# Side-chain replacements in a minibinder for an archaeal RNase III domain

The target was an RNase III domain-containing protein from a Candidatus Bathyarchaeota archaeon.

Target sequence: MMKLFPFVEKFRSLEEVMADHKLAALGDAFVNFVYSLALSKKENRPLGIRVKGSVLSKSLKAAELRGFLPSRIDSHAQADAAEALIVYAWMRNIISINEAISILSEADTATEAFTRLLRVIAERIKKKERKGLF

Starting binder sequence: QDEDDVEAVLRFLKKLMRDLVDAVRELAAENGEESKEFVEAAIEEAERFYEEFAREVRRRRRR

In silico complex, binder last:
């Protein structure tokens, strides 16, 4: 049985997800927590960090996900969009915390880590769209 | 001390986990008739990962 947070069922498109300010706020909390755990695993010692907006905006561009956003959107709005998409995937059970930690911990840089995570999320959403689940 | 530094990091991580939990609860409350089971499951997942991490960090220090 798919675990769904009912709030996410209202979204009809990725454009809506990536523009939602409440998802972005939740996503900020999510990425900071999950990346801190991933970095701690990668470095084999306890570490805590907040993810920079520039990392998230660059990662969204590298994952080729800016097409869901309006033209001339600034880097802050791009970072929010990445955060919103990531936490949306978690709430839709498209990705787990454990899986996000694993993906993020295998990359050399934070930007590469989030690029990989965003690509996995985007591919899984495409598969669900082809099956009519999104 | 190394022990104090590690505990400071664990407190920071616990704050990050609580921020996430609080945000999930606030989002659920704002949306009314949300499934409490899903909200509780998401919160338990976040708390479980923090507690497992903290336990492992403290275990390694004791060795």
């Amino acid at each position: 049985m798919m675990k769904l947070f009912p709030f996410v069922e209202k979204f009809r498109s990725l454009e809506e997800v990536m523009a939602d300010h409440k998802l972005a706020a939740l996503g900020d909390a999510f990425v900071n927590f999950v990346y801190s755990l991933a970095l701690s695993k990668k470095e084999n010692r306890p570490l805590g960090i907040r993810v920079k907006g520039s990392v998230l905006s660059k990662s969204l561009k590298a994952a080729e996900l800016r097409g869901f956003l309006p033209s001339r959107i600034d880097s802050h709005a791009q970072a929010d969009a990445a955060e919103a998409l990531i936490v949306y995937a978690w709430m839709r059970n498209i990705i787990s915390i454990n899986e996000a930690i694993s993906i993020l911990s295998e990359a050399d840089t934070a930007t590469e880590a989030f690029t990989r995570l965003l690509r996995v999320i985007a591919e899984r959403i495409k598969k669900k769209e082809r099956k009519g689940l999104f | 001390q190394d022990e104090d530094d590690v505990e400071a990091v664990l407190r920071f991580l616990k704050k990050l986990m609580r921020d996430l939990v609080d945000a999930v609860r606030e989002l659920a409350a704002e949306n009314g008739e949300e499934s409490k089971e899903f909200v509780e499951a998401a919160i338990e997942e976040a708390e479980r990962f923090y507690e497992e991490f903290a336990r492992e960090v403290r275990r390694r220090r004791r060795r």

All structures and effects on binding came from a computer model's assessment of the interface, and none was measured.

## Mutant 1

The starting binder, the first reference, received three replacements: Leu13 to Glu, Met17 to Leu and Glu45 to Ile. Leu13 had touched target Ser36 and Met17 target Phe33, while Glu45 had hydrogen-bonded to target Trp90 and rested against Ile97.

The combination was computed to be strongly unfavorable. No reliable bound arrangement emerged, so contacts could not explain it, though burying a charge and removing a hydrogen bond were plausible costs.

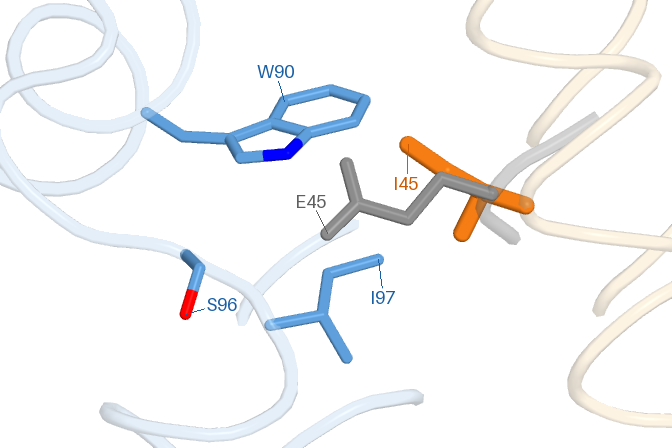
Glu45 to Ile, overlaid on the reference pose near target Trp90 and Ile97, with the old side chain gray, the new one orange and target residues blue. These views use one predicted model apiece and draw its polar contacts as dashes; the text counts only contacts that most of the models share.

## Mutant 2

Next came Glu30 to Asp, Asn31 to Leu and Phe38 to His. Glu30 had formed a salt bridge with target Lys22, Asn31 had touched target Phe7, and Phe38 had lain along target Lys3, Leu4 and Phe5.

These replacements were predicted to destabilize the complex. Leu31 and His38 kept the same partners. Asp30 retained the salt bridge but no longer packed against Lys22, suggesting that glutamate's extra length was useful.

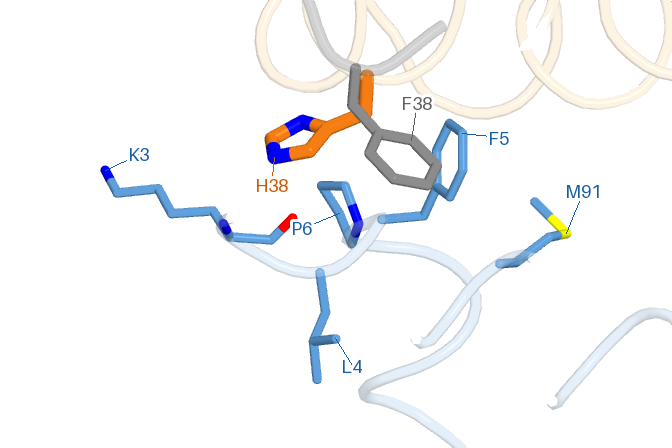
Phe38 to His beside target Lys3, Leu4 and Phe5.

## Mutant 3

In the binder's first helix, Leu13 to Gln and Val24 to Ala altered residues that had met target Ser36 and Trp90, respectively.

Predicted binding was essentially unchanged, and the reference stayed. Gln13 hydrogen-bonded to target Ser40 and the Leu47 backbone, while Ala24 only grazed target Leu26. The new polar bonds may have offset the lost packing.

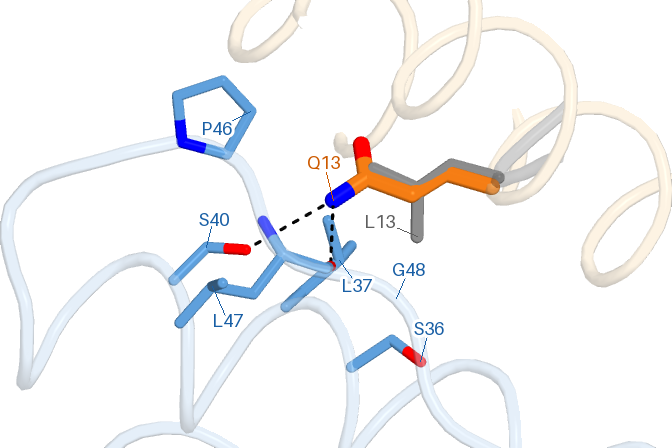
Leu13 to Gln near target Ser36, Ser40 and Leu47.

## Mutant 4

This mutant combined Met17 to Phe, Val39 to Thr and Ala42 to Leu. The original residues had contacted target Phe33, Phe5 and Trp90, in that order.

A large destabilization was predicted, and the binder could not be placed with confidence. Added bulk or a hydroxyl beside an aromatic ring might have interfered, but no single replacement could be blamed.

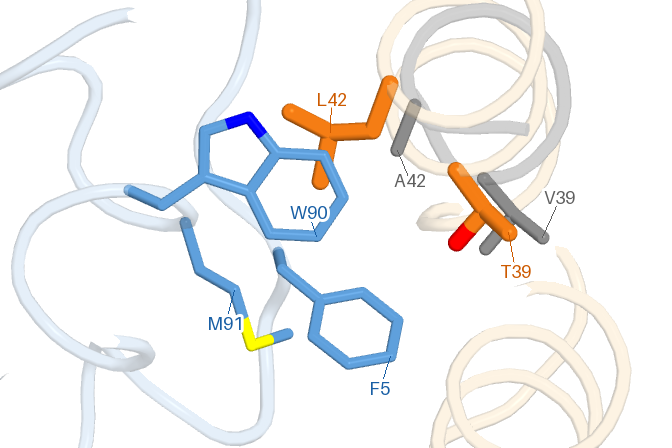
Ala42 to Leu and Val39 to Thr near target Phe5, Trp90 and Met91.

## Mutant 5

The replacements were Leu20 to Tyr, Phe38 to Trp and Phe49 to Asp. On the target, Leu20 had covered Ala29 and Phe30, Phe38 the stretch from Lys3 to Phe5, and Phe49 the patch of Ile97, Asn98 and Ile101.

Together they were computed to be highly unfavorable, leaving no trustworthy pose to inspect. Crowding by larger rings and a carboxylate facing isoleucines were both possible causes.

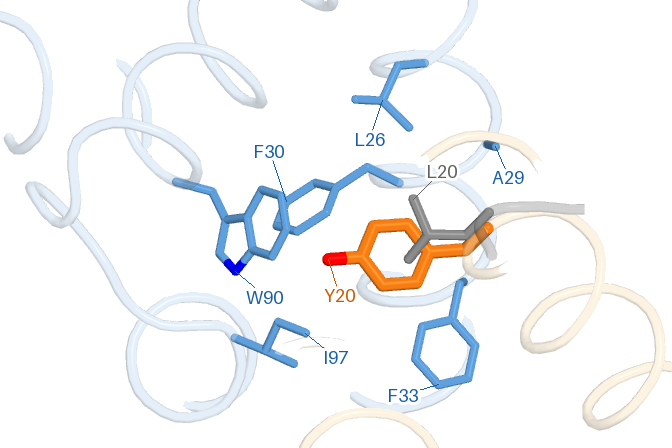
Leu20 to Tyr among target Ala29, Phe30, Phe33 and Trp90.

## Mutant 6

Leu20 to Tyr was now paired with Ala46 to Ile. Leu20 had sat against target Ala29 and Phe30, while Ala46, in the second helix, had just brushed target Phe33 and Ile97.

The pair was predicted to destabilize the complex severely, and its binding geometry was uncertain. Both mutants carrying Tyr20 had fared badly, hinting at limited room there, although neither tested it alone.

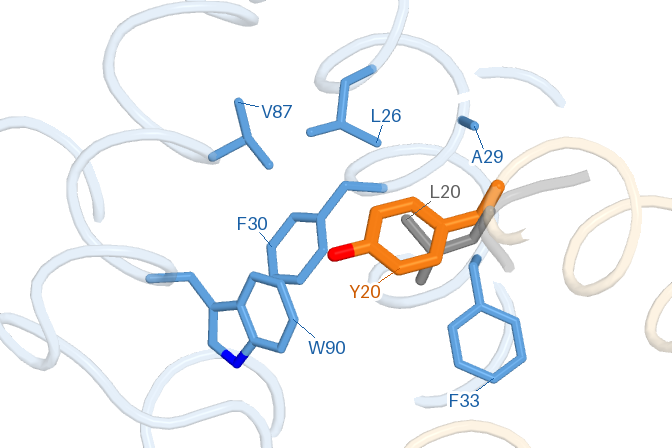
Leu20 to Tyr with target Leu26, Phe30, Val87 and Trp90.

## Mutant 7

This mutant carried Ala23 to Lys, Leu27 to Tyr and Lys36 to Ser. Ala23 had touched target Leu26, and Leu27 had met target Phe7, Lys22 and Met91. Lys36, in the binder's loop, had no lasting partner.

The set was computed to be favorable, and all three replacements entered the new reference. Tyr27 kept the leucine's contacts and added target Leu23 and Leu26. Lys23 reached target Ala25 as well as Leu26, and Ser36 remained unengaged. Broader coverage of this largely hydrophobic patch probably helped, though the credit could not be divided.

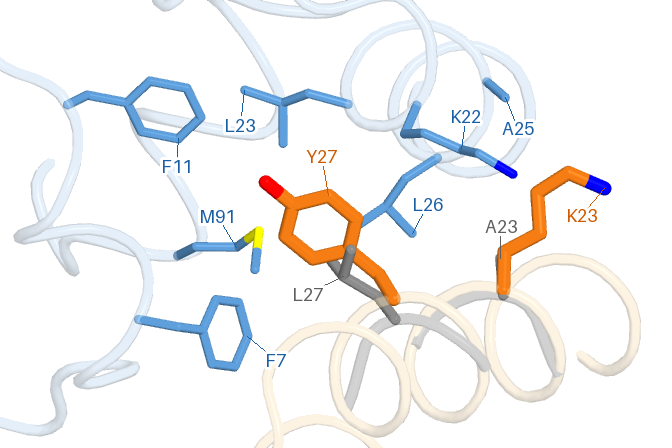
Leu27 to Tyr and Ala23 to Lys near target Phe7, Leu23, Ala25 and Leu26.

## Mutant 8

Lys15 to Asp reversed a positive charge that had lain near target Arg50, and Tyr50 to Leu removed a binder ring that had leaned on target Phe33.

The predicted effect was unfavorable. Asp15 found no persistent partner, so the charge reversal yielded no stable salt bridge. Leu50 still touched Phe33, joined by binder Ala46, but may have been a poor substitute for contact between aromatic rings.

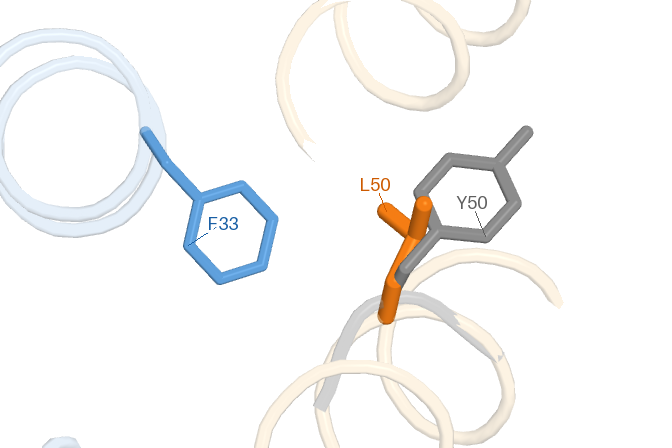
Tyr50 to Leu beside target Phe33.

## Mutant 9

Tyr27 to Asp was combined with Phe53 to Val. Tyr27 had spanned target Phe7, Lys22, Leu23, Leu26 and Met91, and Phe53 had covered target Leu37, Ser40 and Pro46.

The complex was predicted to be far less stable. Asp27 held on to Phe7 alone, and Val53 met target Leu37 and Lys41. Stripping large rings from two separate patches probably cost more than small gains elsewhere could repay.

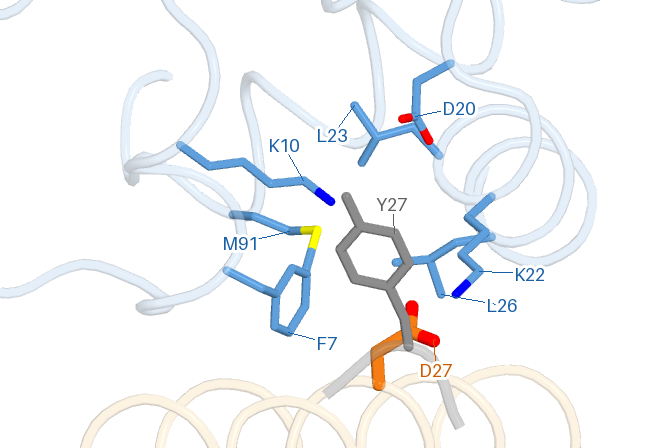
Tyr27 to Asp near target Phe7, Lys22, Leu23, Leu26 and Met91.

## Mutant 10

Here the replacements were Asn31 to Leu and Phe38 to His. In the reference, Asn31 had touched target Phe7 and hydrogen-bonded to Lys10, while Phe38 had contacted target Lys3, Leu4 and Pro6.

The computed effect was neutral, and neither was retained. Leu31 stayed on Phe7 without the hydrogen bond, and His38 lay against Lys3 and Leu4, bonding to the Lys3 backbone. This pointed to Glu30 to Asp as the liability in mutant 2, although the reference had since changed.

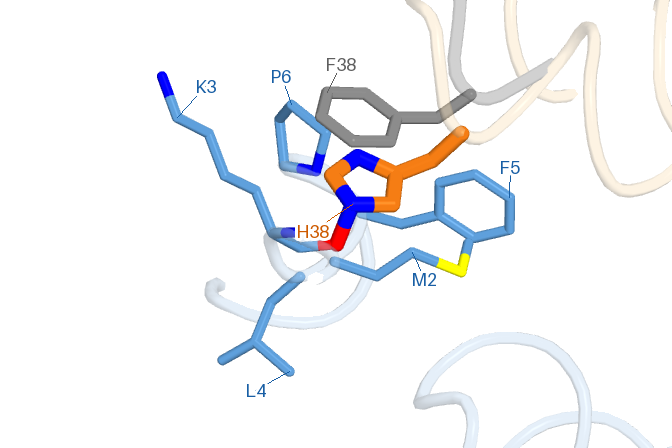
Phe38 to His alongside target Lys3, Leu4 and Pro6.

## Mutant 11

Val9 to Gly and Phe12 to Glu changed residues facing a target loop, where Val9 had met Pro46 and Leu47, and Phe12 had met Gly48 and Ile49.

Predicted stability hardly moved, so the reference stood. Both new residues only skimmed the loop, but binder Leu10 picked up target Pro46, and binder Leu13 gained target Ser36 and Leu37. These neighbors may have compensated.

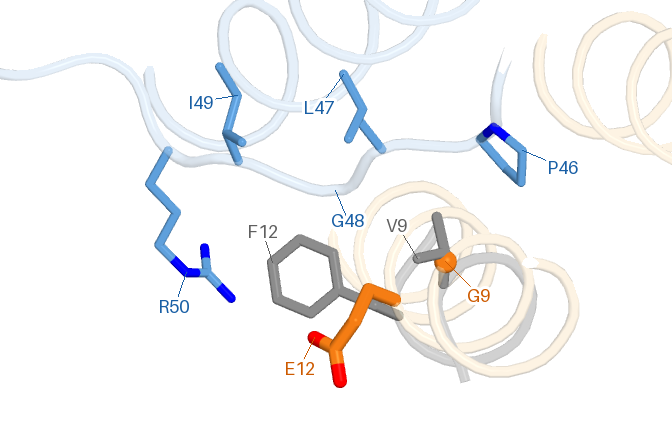
Val9 to Gly and Phe12 to Glu beside target Pro46 through Arg50.

## Mutant 12

Three replacements came together: Val9 to Tyr, Glu30 to Trp and Phe38 to Asp. On the target, Val9 had touched Pro46 and Leu47, Glu30 had paired with Lys22, and Phe38 had covered Lys3, Leu4 and Pro6.

They were computed to be unfavorable. Tyr9 gained a hydrogen bond to target Ser40, but binder Val6 and Phe53 lost contacts nearby, perhaps displaced by it. Trp30 touched Lys22 without a salt bridge, and Asp38 met Leu4 and Phe5. The missing charge pair was another likely cost.

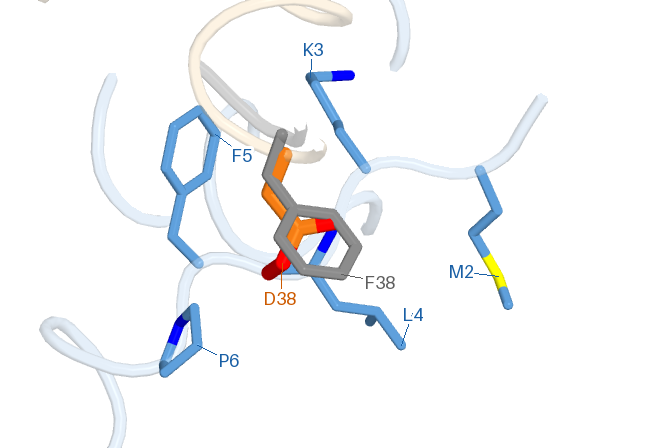
Phe38 to Asp near target Lys3, Leu4, Phe5 and Pro6.

## Mutant 13

This mutant joined Leu20 to Met, Asn31 to Met and Arg60 to Tyr. Leu20 had nestled against target Ala29, Phe30 and Phe33. Asn31 had touched target Phe7 and hydrogen-bonded to Lys10, and Arg60 had hydrogen-bonded to target Asn44.

The prediction was a large destabilization. Both methionines kept their predecessors' neighbors, but Tyr60 disengaged and both hydrogen bonds vanished. Those losses may have mattered, as might methionine's flexibility, though the contacts did not fully explain so large an effect.

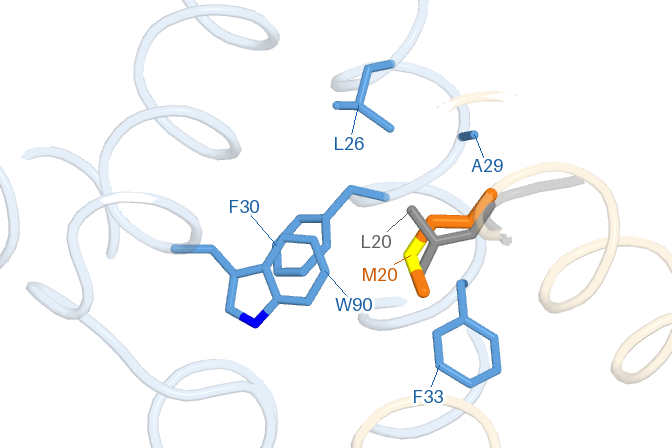
Leu20 to Met among target Ala29, Phe30 and Phe33.

## Mutant 14

The first helix received Met17 to Ile, Asp19 to Asn and Glu30 to Ala. Met17 had contacted target Phe33, while Asp19 and Glu30 had formed salt bridges with target Arg50 and Lys22, respectively.

This set was computed to be very unfavorable. Ile17 still reached Phe33, but both salt bridges disappeared, and binder Glu45 lost its hydrogen bonds to target Trp90 and the Ile97 backbone. Removing the acidic anchors may have loosened the wider interface.

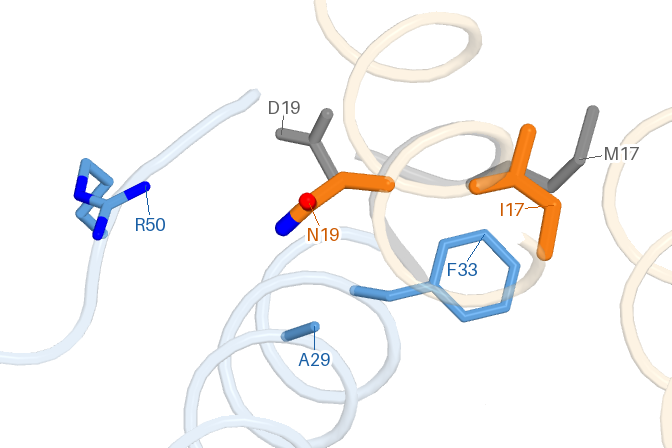
Met17 to Ile and Asp19 to Asn near target Ala29, Phe33 and Arg50.

## Mutant 15

The second helix received Phe49 to Met and Phe53 to Tyr. Phe49 had rested on target Ile97, Asn98 and Ile101, and Phe53 on target Leu37, Ser40 and Pro46.

The pair was predicted to stabilize the complex and was carried into the reference. Met49 exchanged Ile101 for target Phe33, while Tyr53 kept the same partners. Binder Leu13 gained target Ser36, and binder Phe12 lost target Ile49. Repacking around Phe33 could have helped, but neither replacement was tested separately.

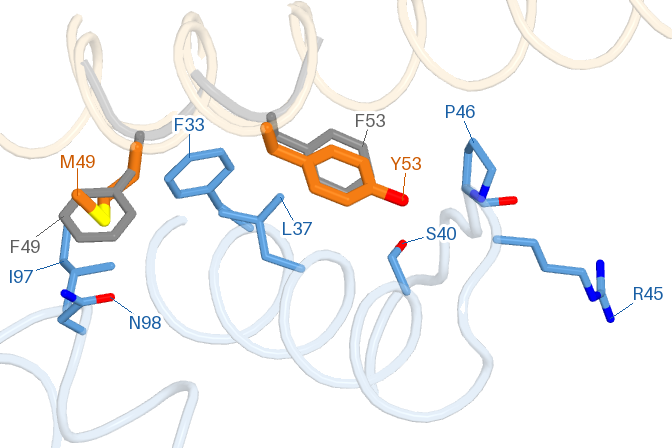
Phe49 to Met and Phe53 to Tyr near target Phe33, Leu37, Pro46 and Ile97.

## Mutant 16

The replacements were Val39 to Ala, Ala42 to Leu and Met49 to Ala. On the target, Val39 had touched Phe5, Ala42 both Phe5 and Trp90, and Met49 the group of Phe33, Ile97 and Asn98.

No appreciable change in binding was computed, and the reference was kept. Ala49 retained only Phe33, whereas Ala39 met target Phe7 and Leu42 reached target Phe7, Trp90 and Met91. Gains there may have balanced the loss. Leu42, also present in mutant 4, could evidently be accommodated in this setting.

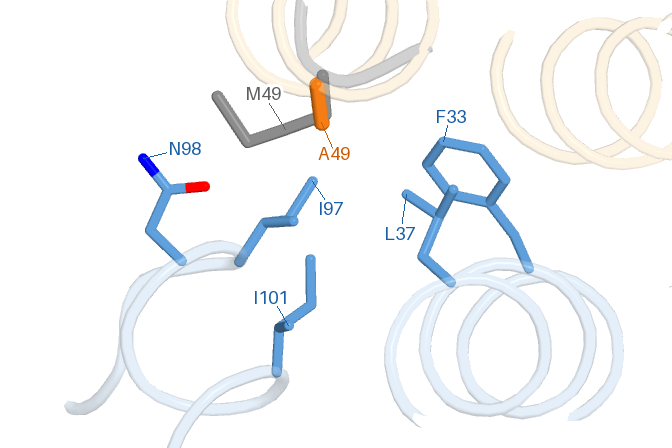
Met49 to Ala near target Phe33, Ile97 and Asn98.

## Mutant 17

This mutant combined Val9 to Gly, Tyr27 to Phe and Tyr53 to Phe. Val9 had contacted target Pro46 and Leu47, Tyr27 the patch around target Phe7 and Leu26, and Tyr53 target Leu37, Ser40 and Pro46.

Predicted binding stayed about level, and the replacements were not adopted. Both phenylalanines preserved the tyrosines' contacts, suggesting that the rings mattered more than the hydroxyls. Gly9 scarcely reached the target loop, but binder Leu10 and Leu13 gained contacts with it.

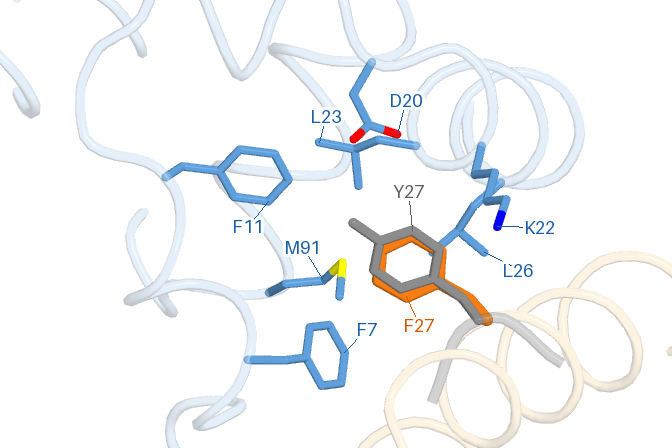
Tyr27 to Phe among target Phe7, Lys22, Leu23, Leu26 and Met91.

## The resulting design and the target's preferences

The best design by prediction was mutant 15, which carried Ala23 to Lys, Leu27 to Tyr, Lys36 to Ser, Phe49 to Met and Phe53 to Tyr.

Final binder sequence: QDEDDVEAVLRFLKKLMRDLVDKVREYAAENGEESSEFVEAAIEEAERMYEEYAREVRRRRRR

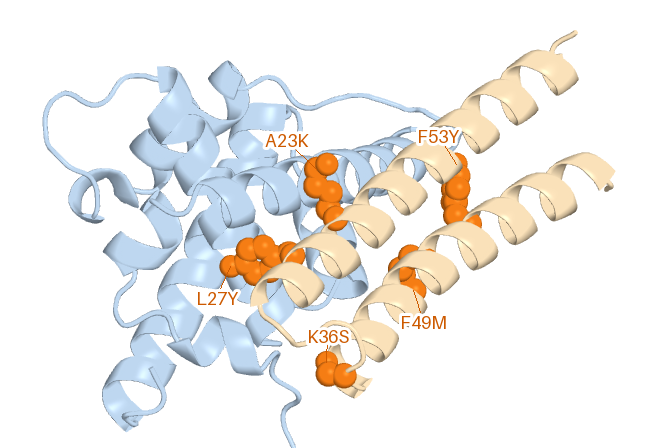
The whole final complex, with the target pale blue, the binder pale orange and side chains that differ from the start as orange spheres.

The predictions favored broad hydrophobic coverage by both binder helices, although grouped replacements made each positional preference an inference. An aromatic ring suited binder position 27, against target Phe7, Leu23, Leu26 and Met91, and position 53, against target Leu37 and Pro46. Tyr and Phe served similarly at both. Around target Phe33, the favored binder residues were Met17, Leu20, Met49 and Tyr50, while the long chain of Lys23 covered target Ala25 and Leu26.

Among polar contacts, the predictions favored keeping Glu30 for target Lys22 and Glu45 for target Trp90, and possibly Asp19 near target Arg50 and Arg60 near target Asn44. Binder positions 9, 12, 31 and 38 tolerated some substantial changes. The changes to avoid, judging by the unfavorable predictions, were replacing Leu20, shortening or neutralizing Glu30, shrinking the rings at positions 27 and 53 together, and placing acidic residues at the packed positions 13, 27 or 49.